The target is phosphopantetheine adenylyltransferase from Pseudonocardiaceae.

Target sequence: MRAVFPGSFDPATQGHLNVVRRAAGMFDEVVVCVLTNPAKTGRLPLPERLALLGELTADLANVRVDSSAGRLLVDYCRAVGAGVVVRGVRGGGDLAHELPMAAANRDLSGIETLFLPADAGYGHISSTLVVAASQR

Starting antibody Fv, numbered sequentially along each chain: VH: EVQLLESGGGLEQPGGSLRLSCVVSGFTLRDYWMNWVRQAPGKGLEWVAIIYTSKDRTYHADSVKGRFTISRDDSKNTLFLQMNNLRAEDTAVYYCTTERYARDRYYLAFWGQGTLVTVSS VL: DIVMTQSPLSLPVSPGEPASISCRSTQSLLDDLDLLLDWYLQKPGQSPQLLIYLGSFRASGVPDRFSGSGSGTYFTLKISRVEAEDFGVYYCVQILNNPITFGQGTKLEIK

The two are predicted to dock like this:
Amino acid sequence: MRAVFPGSFDPATQGHLNVVRRAAGMFDEVVVCVLTNPAKTGRLPLPERLALLGELTADLANVRVDSSAGRLLVDYCRAVGAGVVVRGVRGGGDLAHELPMAAANRDLSGIETLFLPADAGYGHISSTLVVAASQR
Amino acid sequence: EVQLLESGGGLEQPGGSLRLSCVVSGFTLRDYWMNWVRQAPGKGLEWVAIIYTSKDRTYHADSVKGRFTISRDDSKNTLFLQMNNLRAEDTAVYYCTTERYARDRYYLAFWGQGTLVTVSS
Amino acid sequence: DIVMTQSPLSLPVSPGEPASISCRSTQSLLDDLDLLLDWYLQKPGQSPQLLIYLGSFRASGVPDRFSGSGSGTYFTLKISRVEAEDFGVYYCVQILNNPITFGQGTKLEIK
């Protein structure tokens, strides 16, 4: 089964990498997809986001990196043959926002959302691998 | 201890040039997004330019695009702003600032003391 | 560009009183459940210093009398009891898109 891990990845983080690595252990393939639209042009240019994701996931044979502009997540998932969306959650507040979207996506497309608990104490980067040194 | 120290400000004529420097200690400059932010006297803050960590990618505010160039020298742990074709509206205190990473996002964590650029005839 | 609008621009308060400053953006600053809005304080003669990041998290060393909240396009910074060291100019900034943009500033001053 193929899963999609969507996000802005602006930039990709250790928290994102933790979720991708765990998802790669659960699915046949994981597609990490940078979603873009005209309203969210972001801070890091798209080529830089894609390159960083490629570097961070290079050791994961069943992970590939892609981007999608101006397309609904569920339409992207259908186009790539994915039945599951993976989301990291850092606490109950995240779930309250995510659950209505997950239900809508299921109703519209039959695509399920898998929530992976992110470590609450590691919601920020503590390593230099993703170009972040934090003293939290 | 993190320190950012700007220098190179001064008085210049319209059309002139200045080069600002920001010497960084306490961290490795190339590992962070680095910015210049300016503040005209009695006015608010205006972002000027950013340099990213890889391949010297940069982005400049429209107000300075084509006239100012952000750059860095990683061997000297120093950030630069080359300012050409100066205008009166470029008169400001110029801050270098580093974006520190927390909770999967960046924010402008450390600021220098600033260096004053005055452009007048 | 995203325009950030602060209110009020000047806020006279006496020490010990509460203070509230608002900031509005021309588009939602929500991205992956994060509010990409920070607050800075610039004390007289000093460079700006971070107070609140991602809408509501206090930076290291910031007292708990400071709190941030907001949704989508409207954000509030509150000081439960203003202290002498709190006077200066407060700025909000959006970090969703380049160019990052600041509000005009709110001068918190002694009444």
């Amino acid at each position: 089964m193929r899963a999609v891990f969507p996000g802005s990845f602006d930039p990709a983080t250790q928290g994102h990498l933790n979720v991708v690595r765990r998802a790669a252990g659960m699915f046949d393939e994981v597609v990490v997809c940078v979603l873009t639209n005209p309203a969210k042009t972001g801070r890091l240019p798209l080529p830089e986001r894609l390159a960083l994701l490629g570097e961070l996931t290079a050791d994961l044979a069943n992970v590939r990196v892609d981007s999608s502009a101006g397309r609904l997540l569920v339409d992207y998932c259908r186009a790539v043959g994915a039945g599951v969306v993976v989301r990291g959650v850092r606490g109950g507040g995240d779930l309250a926002h995510e659950l209505p979207m997950a239900a809508a996506n299921r109703d519209l497309s039959g695509i399920e959302t898998l929530f992976l608990p992110a470590d609450a104490g590691y919601g920020h980067i503590s390593s230099t691998l993703v170009v972040a040194a934090s003293q939290r | 201890e993190v320190q950012l120290l700007e220098s190179g400000g001064g008085l210049e004529q319209p059309g002139g040039s200045l080069r600002l420097s920001c010497v960084v200690s306490g961290f490795t400059l190339r590992d962070y997004w680095m910015n210049w932010v300016r503040q005209a006297p009695g006015k608010g803050l205006e972002w000027v330019a950013i340099i990213y960590t890889s391949k010297d990618r940069t982005y400049h505010a429209d107000s300075v695009k084509g006239r100012f160039t952000i750059s860095r020298d990683d061997s000297k742990n120093t950030l630069f702003l080359q300012m050409n074709n100066l205008r009166a509206e470029d008169t400001a205190v110029y801050y270098c600032t580093t974006e520190r990473y927390a909770r999967d996002r960046y924010y402008l964590a450390f600021w220098g003391q600033g260096t004053l650029v005055t452009v007048s005839s | 560009d995203i325009v950030m609008t602060q209110s009020p621009l000047s806020l006279p308060v006496s020490p010990g009183e509460p203070a509230s400053i608002s900031c509005r953006s021309t588009q939602s600053l929500l991205d992956d459940l994060d509010l990409l809005l920070d607050w800075y304080l610039q004390k007289p003669g000093q460079s700006p210093q971070l107070l609140i990041y991602l809408g509501s998290f206090r930076a290291s060393g910031v007292p708990d009398r400071f709190s941030g909240s907001g949704s989508g396009t409207y954000f509030t910074l509150k000081i439960s009891r203003v202290e002498a060291e709190d006077f200066g100019v407060y700025y909000c900034v959006q970090i969703l898109n380049n160019p990052i943009t600041f509000g005009q500033g709110t001068k918190l001053e002694i009444k």

Every effect described here comes from scoring the binding interface of a computed structure, not from measurement.

## VL N97Q

What does lengthening an amide side chain in CDR-L3 do? VL N97Q is predicted to be deleterious, so the starting design remains the parent sequence. The asparagine hydrogen-bonds to the backbone of target A39, T41 and G42; glutamine keeps only T41 as a hydrogen-bond partner. The antibody shifts, and VL D31 loses its salt bridge to target K40, suggesting that the extra length fits this loop poorly in this setting.

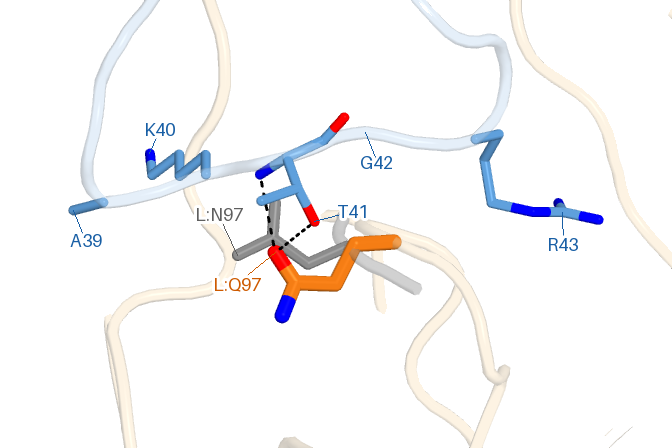
VL N97Q beside target A39 through R43, with the old side chain in gray, the new one in orange and target residues in blue. Dashes in these pictures mark polar contacts in a single prediction; the text goes by what most predictions agree on, which may be fewer bonds.

## VH Y101E

Can an acid replace an aromatic ring in CDR-H3? VH Y101E brings a predicted gain and joins the parent sequence. Tyrosine simply rests against target T13, whereas glutamate also hydrogen-bonds to the backbone of target Q14 and G15. These residues begin a helix, where free backbone NH groups typically welcome a carboxylate, a likely reason for the gain. The antibody also resettles, bringing VH R103 against target R90 and Y122.

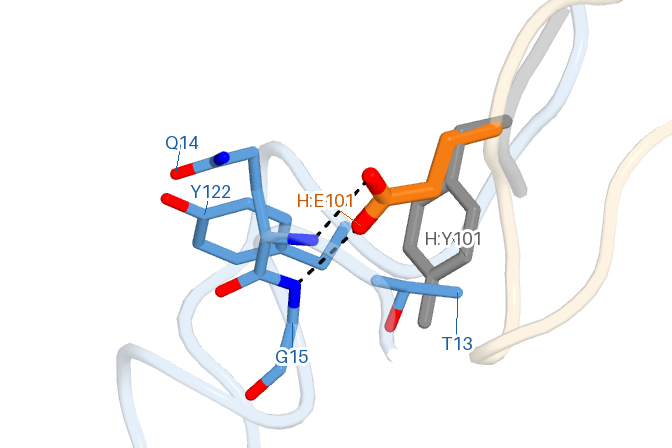
VH Y101E with target T13, Q14, G15 and Y122, the old binder overlaid on the new pose.

## VL L33G/F57N

What happens when CDR-L1 and CDR-L2 each give up a hydrophobic side chain? VL L33G/F57N scores below the parent sequence and is dropped. The leucine lies against D94, H97 and E98 on a target helix, while glycine only grazes H97. Position 57 has no lasting target contact with either residue, so the lost leucine packing is the likelier cause, though the pair does not isolate it.

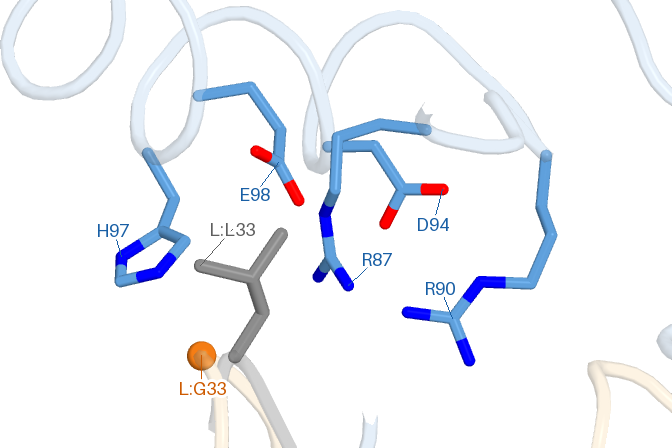
VL L33G with target R87, R90, D94, H97 and E98.

## VH Y52E and VL N97Q

How does VL N97Q fare alongside VH Y52E in CDR-H2? The pair is predicted to be advantageous, and both join VH Y101E in the parent sequence. Glutamate gives up the tyrosine's hydrogen bond to the target R43 backbone and only brushes target L44, which VH W33 now contacts. Glutamine keeps a hydrogen bond to target T41 but loses those to the backbone. These contacts do not readily explain the gain, and neither mutation can take the credit. N97Q lost ground alone on the starting design, so its context may matter.

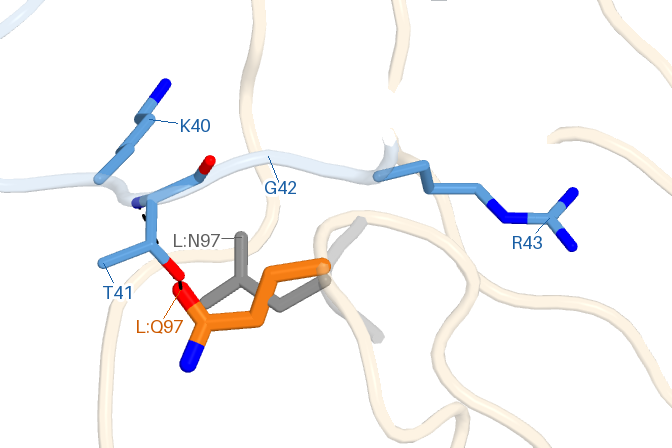
VL N97Q with target K40, T41, G42 and R43.

## VH Y106P

Will CDR-H3 take a proline in place of a tyrosine? VH Y106P causes a large predicted loss and is discarded. Tyrosine covers target P11 and T13 and hydrogen-bonds to the A12 backbone; proline merely skims target R43. The antibody moves, and VH E101 loses its hydrogen bonds to target Q14 and G15. Both the missing side chain and proline's constrained backbone may contribute.

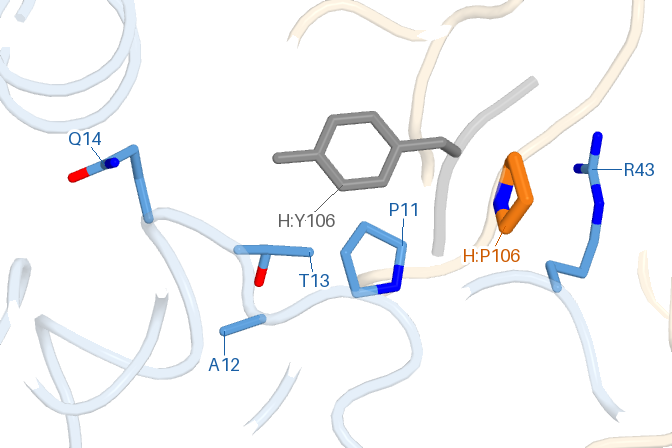
VH Y106P with target P11 through Q14 and R43.

## VH Y107L and VL N98L

Does leucine suit CDR-H3 and CDR-L3? VH Y107L with VL N98L is predicted to be damaging, and the parent sequence stands. At VH 107, leucine preserves the contact with target I125. At VL 98, it still touches target R43 but loses the asparagine's hydrogen bonds to R43 and G42. Leucine's side chain cannot hydrogen-bond, which points toward VL 98 without proving it responsible.

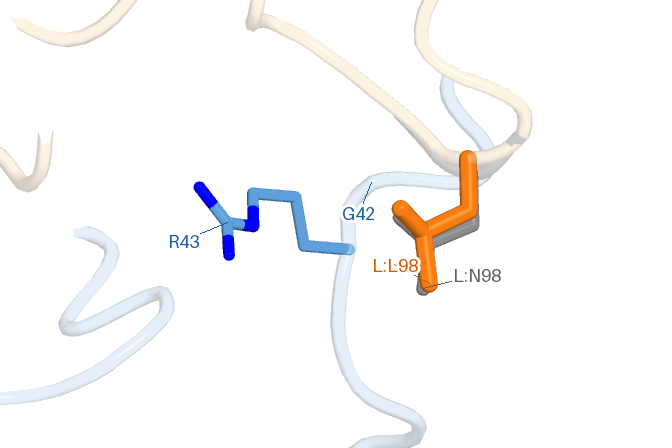
VL N98L with target G42 and R43.

## VH R103K and VL Y53W

What about conservative swaps, VH R103K in CDR-H3 and VL Y53W in the framework? Together they give a predicted loss, and neither is kept. Lysine retains arginine's contacts with target R90, but trades the backbone pairing with target Y122 for a hydrogen bond to the G123 backbone. Tryptophan loses the tyrosine's contact with target I125, and the antibody shifts. Similar chemistry need not mean a similar fit, and either mutation could be responsible.

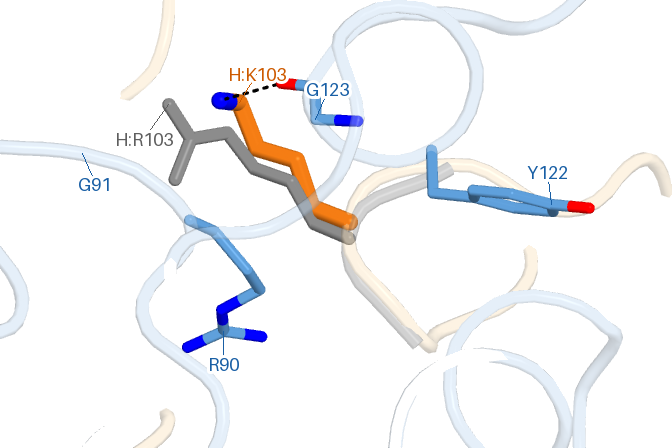
VH R103K with target R90, G91, Y122 and G123.

## VH A102F and VL N98D

What follows from adding bulk to CDR-H3 and charge to CDR-L3? VH A102F with VL N98D scores far below the parent sequence and is set aside. In the parent sequence, the alanine sits against target H124 and I125, and the asparagine hydrogen-bonds to target G42 and R43. The variant cannot be placed reliably, so its contacts are unknown. Phenylalanine might crowd the site, and aspartate's side chain cannot donate a hydrogen bond, but both explanations are conjecture.

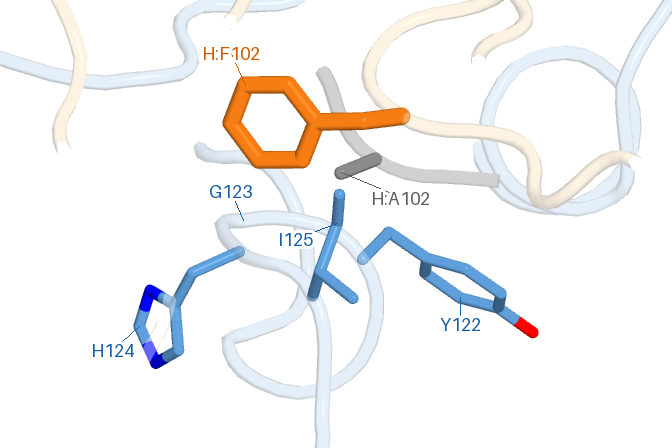
VH A102F with target Y122 through I125, the variant overlaid on the earlier design's pose.

## VH Y107R and VL D34N

Suppose CDR-H3 gains a positive charge while CDR-L1 loses a negative one? The predicted loss from VH Y107R with VL D34N is large, leaving the parent sequence unchanged. Again, no trustworthy binding arrangement emerges. Arginine is probably a poorer neighbor than tyrosine for hydrophobic target I125, and asparagine cannot reproduce the aspartate's salt bridge to target R90. Their separate effects are unknown.

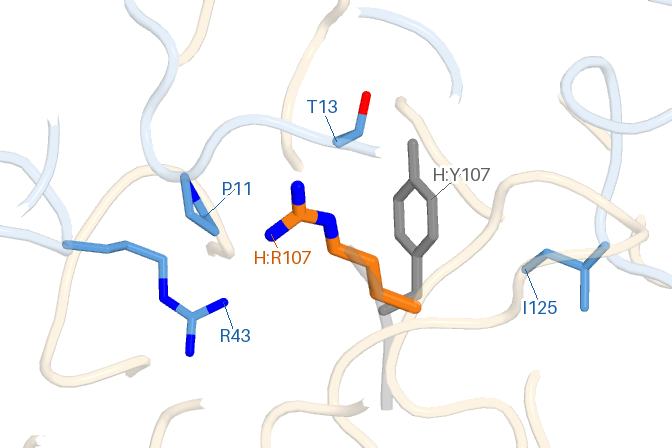
VH Y107R with target P11, T13, R43 and I125, the variant overlaid on the earlier design's pose.

## VH E101L

Could a hydrophobic residue serve at CDR-H3 position 101? VH E101L is predicted to be strongly deleterious, so glutamate stays. Leucine touches only target T13, giving up contact with Q14 and Y122 and the hydrogen bonds to the Q14 and G15 backbone, and the antibody is displaced. Tyrosine and leucine both score below glutamate here, supporting the idea that this helix end favors a carboxylate.

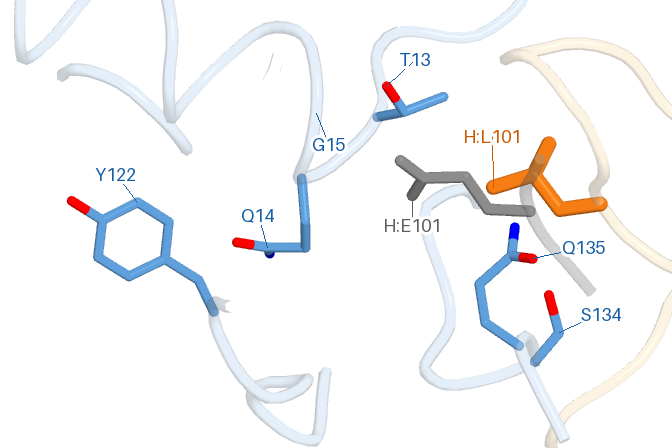
VH E101L with target residues including T13, Q14, G15 and Y122.

## VH K55H/R103L

What if CDR-H2 and CDR-H3 each shed a positive charge? VH K55H/R103L scores below the parent sequence and goes no further. Lysine lies against target E55, which histidine hardly reaches. Leucine keeps the backbone hydrogen bonds to target R90 and Y122 and removes a like-charge pairing with R90, but loses contact with target G123. Any relief from repulsion is apparently outweighed, though by which change is unclear.

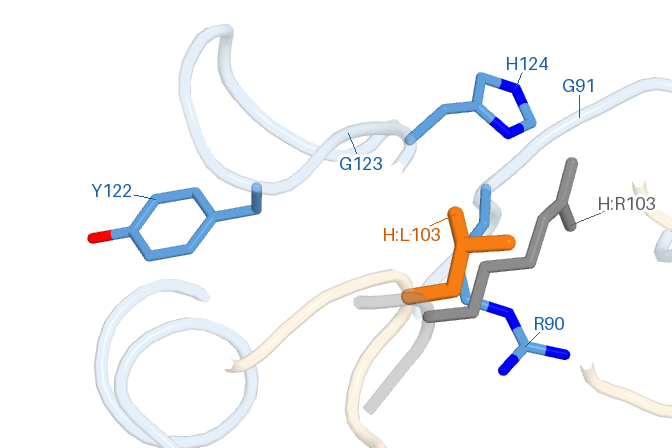
VH R103L with target R90, G91 and Y122 through H124.

## VL D34Y

How does an aromatic ring compare with an acid in CDR-L1? VL D34Y produces a large predicted loss and is rejected. Tyrosine hydrogen-bonds to target D94 and leans on H97, but the salt bridge to target R90 is gone. As the antibody shifts, CDR-H3 loses contacts with target Q14, R90 and I125. The aspartate probably helps position the whole interface, consistent with the loss in the trial containing VL D34N.

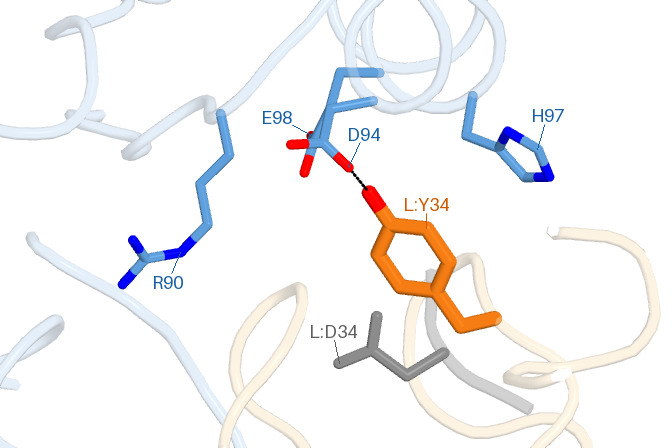
VL D34Y with target R90, D94, H97 and E98.

## VH Y106I/F110V

Can branched aliphatic residues stand in for aromatic ones in CDR-H3? VH Y106I/F110V is predicted to be damaging and is not retained. Isoleucine still meets target P11 but loses T13 and the hydrogen bond to the A12 backbone. Valine gives up only the phenylalanine's faint contact with target S126. Position 106 looks the likelier source, although an indirect effect from position 110 remains possible.

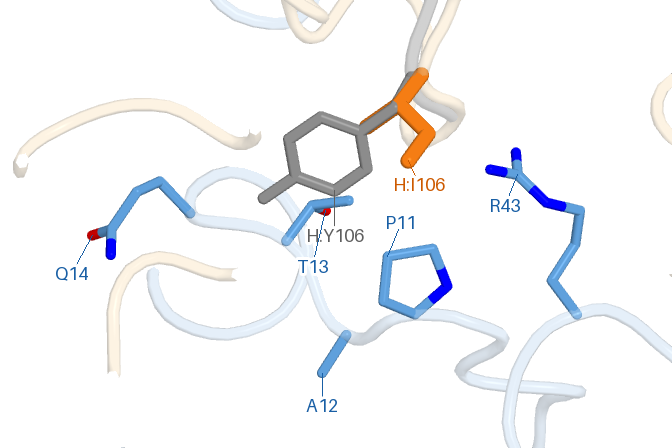
VH Y106I with target P11 through Q14 and R43.

## VH E99D

What does shortening an acid in CDR-H3 do? VH E99D gives a predicted loss, so the parent sequence keeps glutamate. Glutamate forms a salt bridge with target R43, whereas aspartate makes no consistent target contact. The charge is the same, but one methylene less apparently leaves it out of reach.

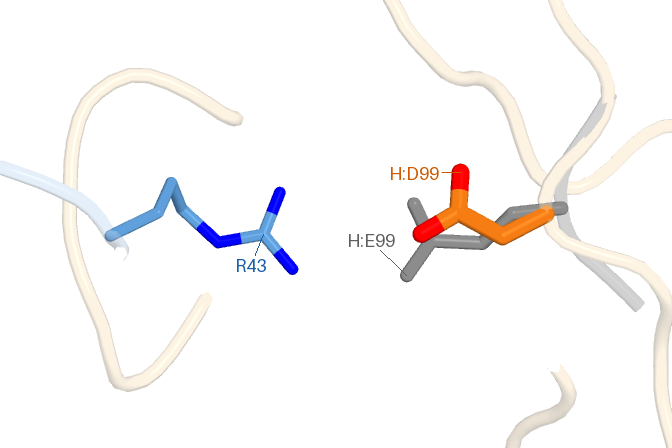
VH E99D with target R43.

## VH Y106I and VL L96P

How does VH Y106I behave when paired with VL L96P in CDR-L3? This combination scores far below the parent sequence and is abandoned. Isoleucine now contacts only target T13, losing P11 and A12. Proline gains a backbone hydrogen bond with target R43, which leucine only brushed, but the antibody shifts and CDR-H3 loses contacts with target Y122 and I125. The loss exceeds that of VH Y106I/F110V, hinting that proline adds strain, though it is never tested alone.

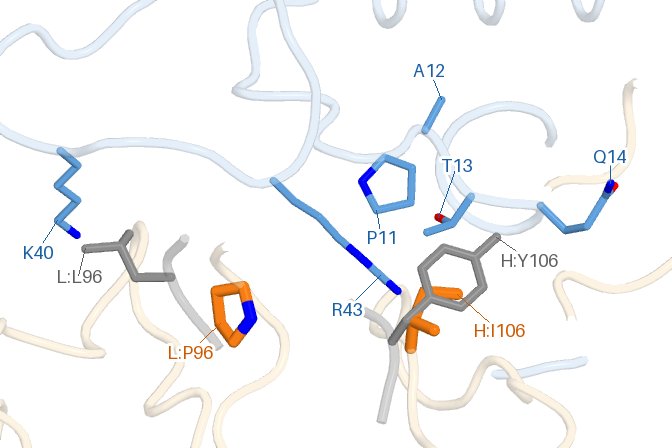
VH Y106I and VL L96P with target P11 through Q14, K40 and R43.

## VH R57Y/A102K

What if a positive charge moves from CDR-H2 to CDR-H3? VH R57Y/A102K is predicted to be strongly damaging and is not adopted. Tyrosine lies against target P45 and E48 but cannot replace arginine's salt bridges to E48 and E55. Lysine loses the alanine's contacts with target H124 and I125, and in the shifted complex VH E101 loses its bond to target G15. Lost charge pairing and crowding are both plausible causes.

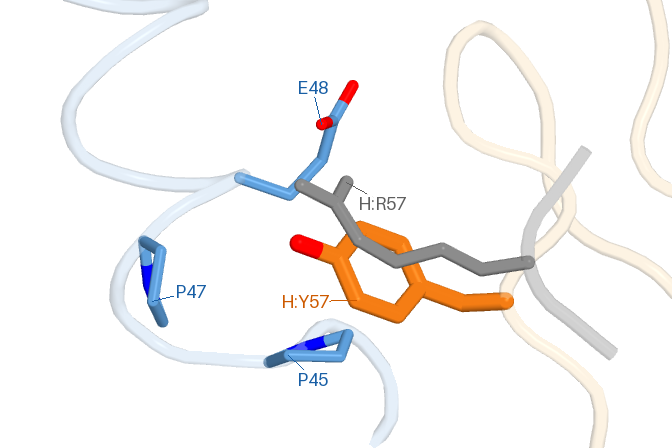
VH R57Y with target P45, P47 and E48, the old binder overlaid on the new pose.

## What the target asks of a binder

The best design carries VH Y52E/Y101E and VL N97Q, and scores far above the start, with a confidently predicted interface.

Its sequence is: VH: EVQLLESGGGLEQPGGSLRLSCVVSGFTLRDYWMNWVRQAPGKGLEWVAIIETSKDRTYHADSVKGRFTISRDDSKNTLFLQMNNLRAEDTAVYYCTTEREARDRYYLAFWGQGTLVTVSS VL: DIVMTQSPLSLPVSPGEPASISCRSTQSLLDDLDLLLDWYLQKPGQSPQLLIYLGSFRASGVPDRFSGSGSGTYFTLKISRVEAEDFGVYYCVQILQNPITFGQGTKLEIK

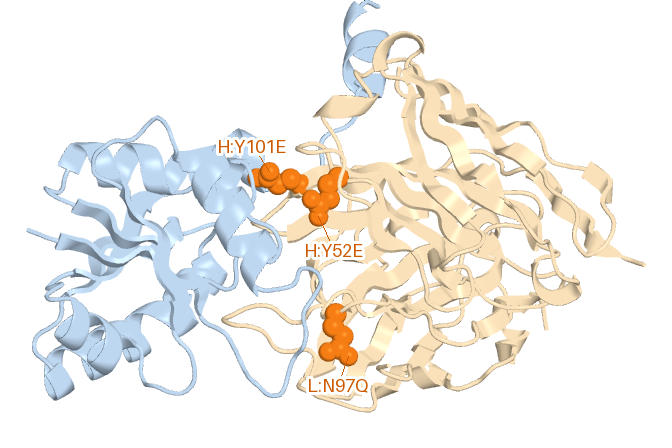
The final complex, with the target in pale blue, the binder in pale orange and side chains that differ from the start as orange spheres.

The predictions favor well-placed acids: glutamate at VH 101 for the helix end at target Q14 and G15, glutamate's full reach at VH 99 for target R43, and aspartate at VL 34 for target R90. They also favor tyrosine at VH 106, over target P11 through T13. Each of these preferences has support from a single mutation. VL D31 and D32 add salt bridges to target K40 and R87, but are never varied.

Paired mutations suggest, less firmly, keeping a small residue at VH 102 and tyrosines at VH 107 and VL 53 around target I125. They likewise point to leucine at VL 33 against the helix bearing target H97, asparagine at VL 98 for target G42 and R43, and arginine at VH 57 for target E48 and E55. VH E52 and VL Q97 are supported only as a pair.

The predictions disfavor shortening or removing those key acids, proline at VH 106 and, tentatively, bulk at VH 102. Above all, they disfavor gaining a local contact at the cost of pulling CDR-H3 away from its partners on the target.